Shaping a minibinder for a bacterial nucleotidyltransferase domain protein

A surface made largely of loops, with oily side chains, charges and exposed backbone side by side, asks a binder to cover nonpolar groups without stranding polar ones. Here that surface belongs to a bacterial nucleotidyltransferase domain-containing protein, and the designs are variants of an 81-residue helical minibinder. All structures and outcomes are computed predictions, with nothing measured in a lab.

Target sequence: MGNNQVVKDMSDEQVEKRIVRLAFDGDALAYREFCAKLKAGLPEGTGVALRGSVVTNKRWEDGKPFDAGGRGSSDLDVTLIGDKVMEFWNEDAFYIPGLHTKPLCDEDPGIAPALNPLREEIQILAGRPVNFQATSNFILFTRDVLFDEPYRTVIEPQKAP

Starting binder: GKPLLSDEKSRKQAKNFEELLRKRMRHYKKSGDEDYLEKVRRFGRFYLAKLRERYSPKVVEEVKKIVKRVFIEEGGVEFHE

In silico complex, binder last:
């Protein structure tokens, strides 16, 4: 079974409030719209988790807080969970086939091009770059690829991995 | 099955993994975080284990040489399978 611990010493509600504060300027309506657009724009049953500095408030590269480079400067790292959503990625755009894709981002928009309209819409809502990565097995992904780093599931996948 | 390094898509996937591994080893080098180094070692072992499910021992040994080289070149350390 995967690790459901999101952030050490914080409740799910506390982590969600952090995300809204850090990435949405405390605007809970904007956050709910962000989640609703993801749910509507992805294949049915696709899960969504937020990772990285919006969850931990520590940037991977230097340990500084989210948005340390200025408001809107930090990316949102979004993990998409499901078999169907994996099909959007070009076959040569995997780190580990079937498990871990390269991130769809402004610098590499061709690796899963059908998702760009959604990703770009989400970028407008969040006011920052948004990166999509996908996995068909979230338990293995979080444990063996992300080294049990904290995450916040914002849309539950329909089927267990 | 066909060797991982014998067709274009498989070569690209292996190159993608190598680039990710190099990025993680550079992070170790910059941070000096020994617990993170051990996590990257486990990640390398996990990748090789996934390859063994699909590819011959010869292909896996070729990729293992790449993994060992990355650890030395980027981190100055041994991989330890």

Each round mutates the template, meaning the best design so far. Residues belong to the binder unless marked as the target's.

F46, on helix 2, rests against target I96, L99 and D144. How does F46L affect the bound state? It is predicted to stabilise it, and the variant becomes the template. Leucine keeps target I96 and L99 and trades D144 for L140, while binder R42 gains a salt bridge to target D144. The smaller side chain may suit this nonpolar patch and leave the acid room for a charged partner.

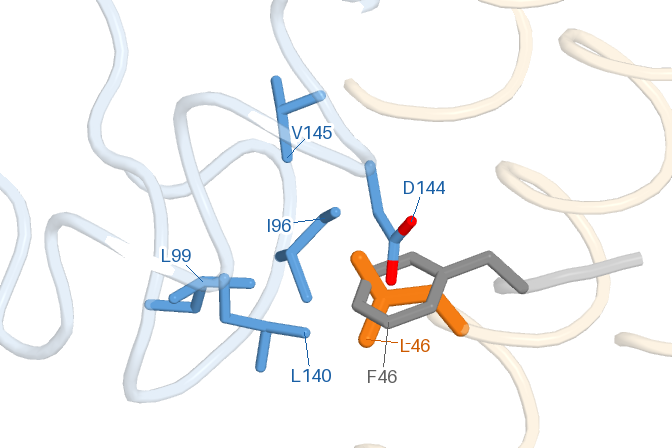
F46L, with the old side chain gray, the new one orange, and target I96, L99, L140, D144 and V145 blue. Here and below, any dashes link polar atoms that lie close in one sampled model; some don't hold up in repeat predictions, and the text doesn't count them.

K2 lies in a loop, without lasting contact with the target. What happens to binding in the K2L variant? It is predicted to stay put, so the template stands. Leucine finds no steady partner either, which probably explains the indifference.

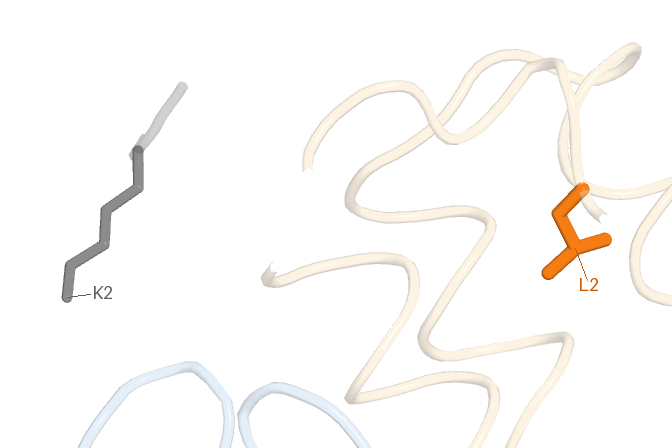
K2L, with the old binder laid onto the new pose and no target residue near enough to draw.

F43, on helix 2, meets target I96, V145 and F147. Would F43L tighten or loosen the grip? Neither, by prediction, and the template keeps F43. Leucine loses target I96 but still covers V145 and F147, apparently enough nonpolar contact to stand in for the ring.

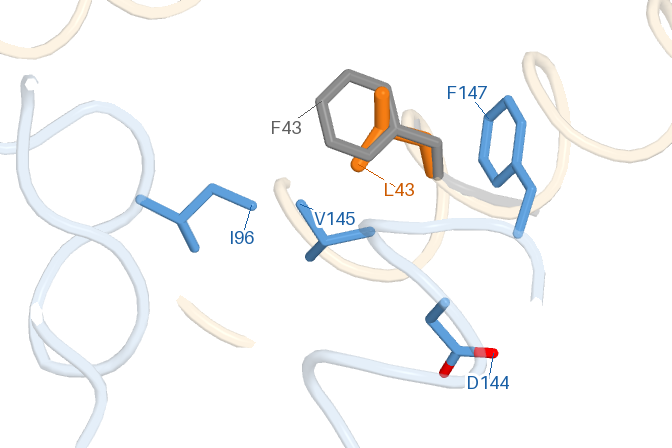
F43L beside target I96, D144, V145 and F147.

N16, on helix 1, hydrogen bonds to the backbone of target D92 and F94 and touches target Y95 and K102. Does N16Y make the binder stick better? No, predicted binding is worse, and N16 stays. Tyrosine still touches target Y95 and K102 but loses the hydrogen bonds, suggesting that the small amide's fit to the backbone matters more than bulk.

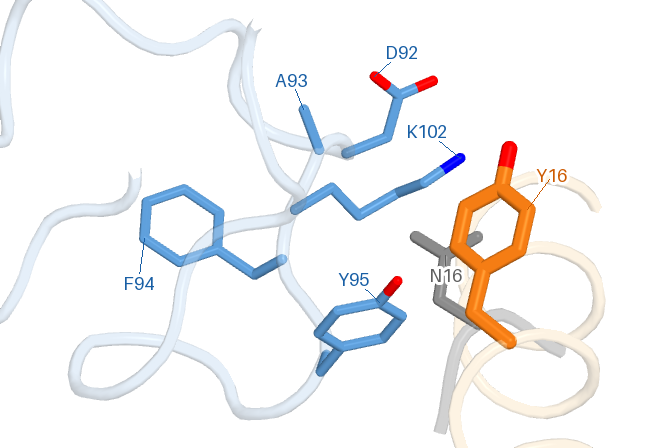
N16Y beside target D92, F94, Y95 and K102.

L20 on helix 1 touches target Y95. On helix 2, F43 meets target I96, V145 and F147, and Y47 meets target I96 and P97. Would L20W, F43R and Y47M together disrupt binding? Yes, predicted binding falls sharply, and the set is dropped. W20 adds target F147, M47 keeps the tyrosine's partners, and R43 leaves target V145 while hydrogen bonding to target H100 and the D144 backbone. Binder R24 loses target V145 and F147, and R42 comes near the like charge of target R143. Crowding and misplaced charge are plausible causes, but no single mutation can be blamed.

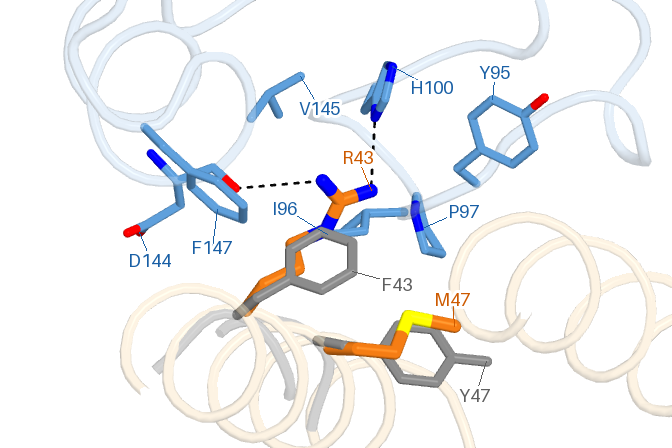
F43R and Y47M among target I96, P97, H100, D144, V145 and F147.

F17, on helix 1, leans on target I96. What does F17W do to the bound state? The modelled complex is greatly destabilised, so F17 remains. Tryptophan touches target Y95 instead, and binder Y47 loses target P97. The larger ring may not fit where phenylalanine sits.

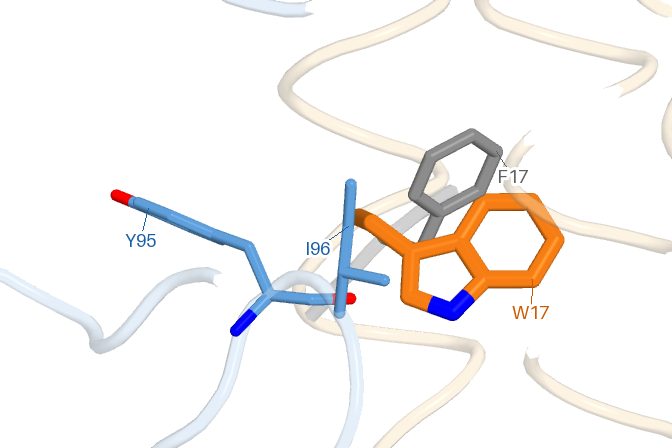
F17W beside target Y95 and I96.

Along helix 1, L20 touches target Y95, H27 grazes target W60, and K29 has no steady target partner. What happens to binding with L20K, H27K and K29R? It is predicted to go up, and all three enter the template. K20 keeps target Y95 and adds a hydrogen bond to target H100, while K27 and R29 make no lasting contact. Lysine's carbon chain and polar tip make L20K the likeliest contributor, though it is not tested alone.

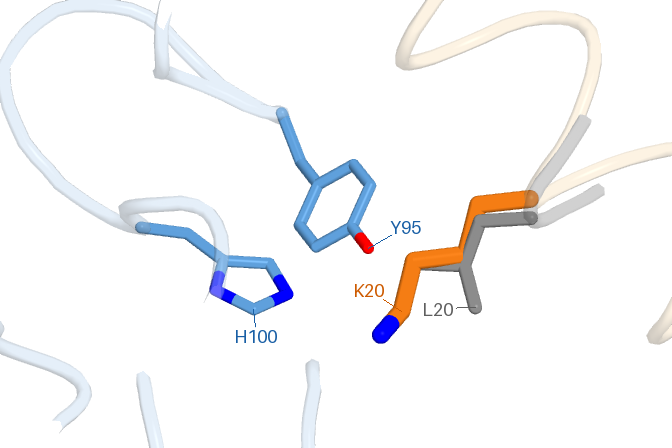
L20K beside target Y95 and H100.

Also on helix 1, N16 bonds to the backbone of target D92 and F94, F17 touches target Y95 and I96, and R24 bonds to the backbone of target V145 while lying against target F147. Would N16L, F17Y and R24Y tighten or loosen the grip? They are predicted to loosen it greatly, and the template stands. No reliable pose emerges, so the new contacts are unknown. Leucine cannot make the amide's hydrogen bonds, which may be part of the cost.

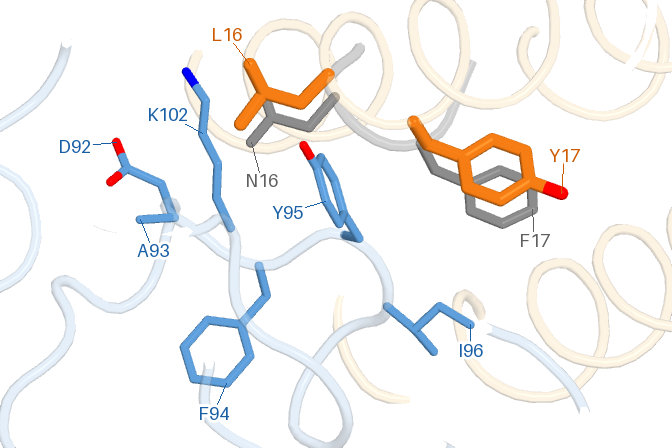
N16L and F17Y near target D92, F94, Y95, I96 and K102.

K9 on helix 1 forms a salt bridge with target E91 and touches target D92. On helix 2, V40 meets target F147, and Y47 meets target I96 and P97. Do K9N, V40M and Y47Q make the binder stick better? No, computed binding is far worse, and none is kept. The binder cannot be placed with confidence, so contacts cannot explain the result. Replacing an aromatic ring with a polar amide beside nonpolar residues is one possible cause.

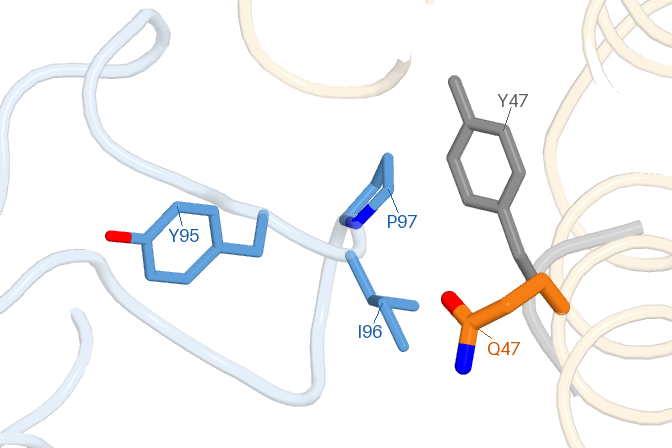
Y47Q near target Y95, I96 and P97, with the variant laid onto the earlier design's pose.

On helix 1, K12 touches target D92, while Q13 touches target F94 and P97 and bonds to the backbone of target Y95. Y36 on helix 2 meets target F147. Would K12N, Q13W and Y36F disrupt binding? Yes, severely in the prediction, and the template is unchanged. N12 only brushes target D92, W13 bonds to the backbone of target E91 and touches target D92 and P97, and F36 keeps target F147. Binder K20 loses its bond to target H100, and L51 loses target P97, hinting that the combination shifts how the binder sits.

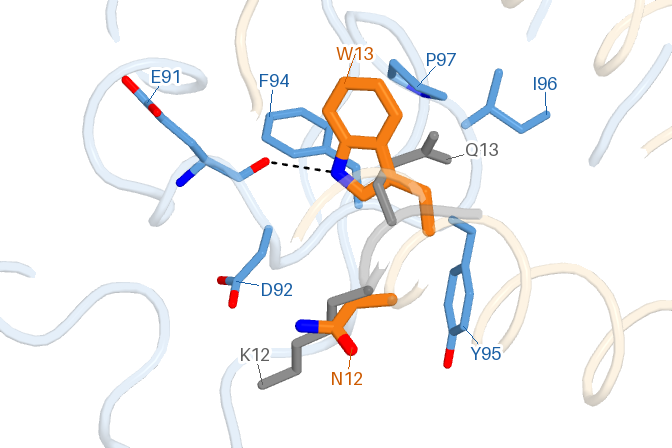
Q13W and K12N near target E91, D92, F94, Y95 and P97.

How does Y36F alone, at that contact with target F147, affect the bound state? It is predicted to destabilise it, so Y36 stays. The ring still meets target F147, and the contacts do not reveal why the hydroxyl matters. The loss is smaller than in the previous round, suggesting that K12N, Q13W or both add harm there.

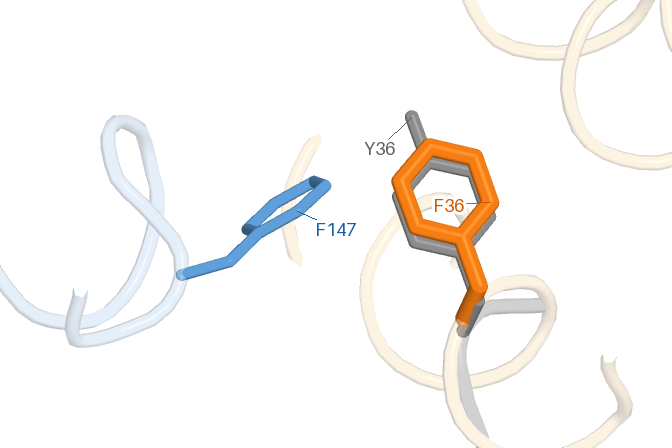
Y36F beside target F147.

F43 spans target I96, V145 and F147. What happens to binding in the F43I variant? It is predicted to drop steeply, and F43 is retained. Isoleucine reaches only target V145, and binder L46 loses target I96. Since leucine is tolerated, shape is the likely problem: isoleucine branches near the backbone and misses target F147.

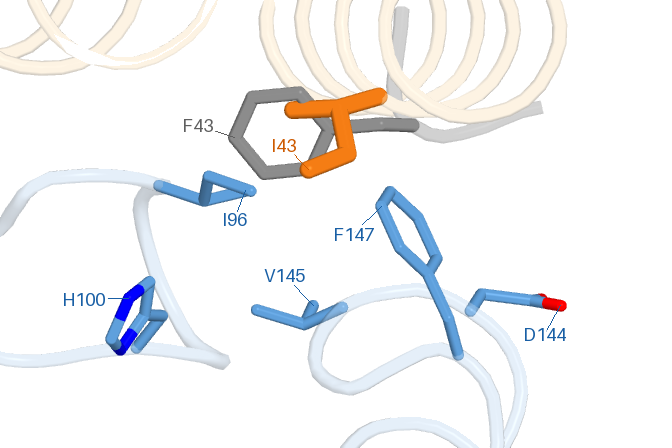
F43I among target I96, H100, D144, V145 and F147.

K9 pairs with target E91 and touches target D92, while R29 on helix 1 and V63 on helix 3 have no lasting target contact. Would K9V, R29K and V63S tighten or loosen the grip? They tighten the predicted grip and join the template, restoring the original K29. V9 rests against target E91, and the hydrogen bond from Q13 moves from the backbone of target Y95 to that of E91. The salt bridge appears dispensable, but the gain cannot be assigned to one mutation.

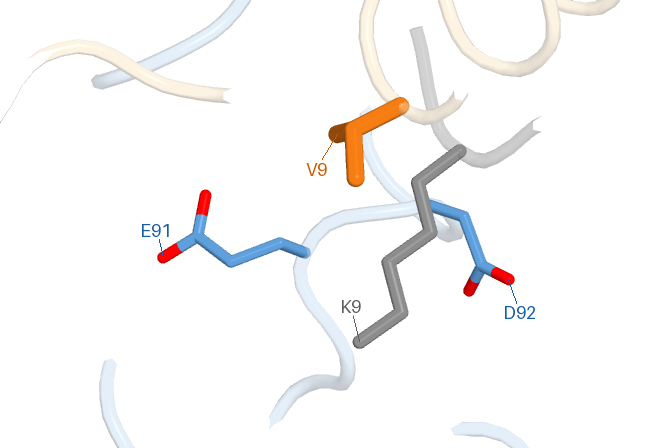
K9V beside target E91 and D92.

R24 bonds to the backbone of target V145 and, like Y36, touches target F147, while L46 meets target I96, L99 and L140. Do R24L, Y36V and L46I make the binder stick better? No, predicted binding is worse, and the set is discarded. L24 keeps target F147 but loses the hydrogen bond, V36 and V40 are left without that ring, and I46 touches target L99 and D144. Shorter or differently branched side chains probably cover the patch less well, though their effects are not separated.

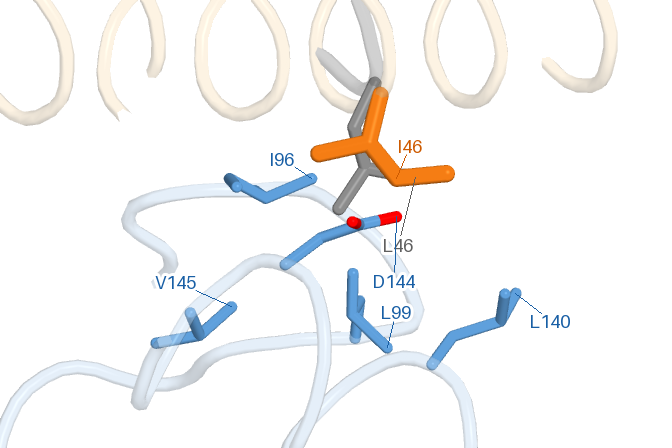
L46I among target I96, L99, L140, D144 and V145.

K27, on helix 1, has no steady partner on the target. Would K27H disrupt binding? No, modelled binding looks undisturbed, and the template keeps K27. Histidine merely skims target W60, suggesting that this position contributes little.

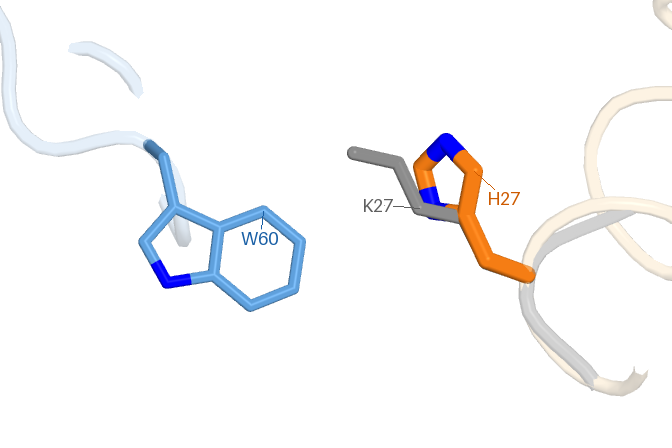
K27H beside target W60.

The best design overall carries K9V, L20K, H27K, F46L and V63S. Its interface is confidently modelled, and it is predicted to bind far better than the start.

Final binder: GKPLLSDEVSRKQAKNFEEKLRKRMRKYKKSGDEDYLEKVRRFGRLYLAKLRERYSPKVVEESKKIVKRVFIEEGGVEFHE

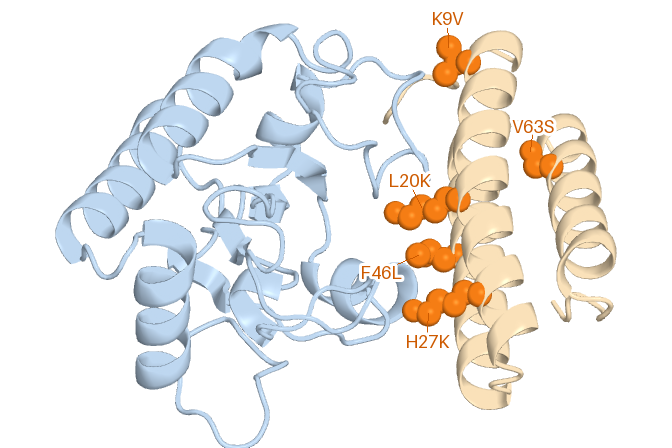
The final complex, with the target pale blue, the binder pale orange and side chains that differ from the start as orange spheres.

Against this target, the predictions favor closely fitted nonpolar side chains over target I96, P97, L99, L140, V145 and F147. That means phenylalanine at binder position 17, tyrosine at 36, phenylalanine or leucine at 43, and leucine at 46. They also favor polar groups that reach a partner, most clearly N16 at the backbone of target D92 and F94. K20 bonding to target H100, R24 bonding to the backbone of target V145, and Y47 covering target I96 and P97 look worth keeping too, though their evidence comes from combined mutations. Positions 2 and 27 tolerate the changes tried. The predictions warn against bulky rings at 16, tryptophan at 17, isoleucine at 43 and removing the hydroxyl at 36.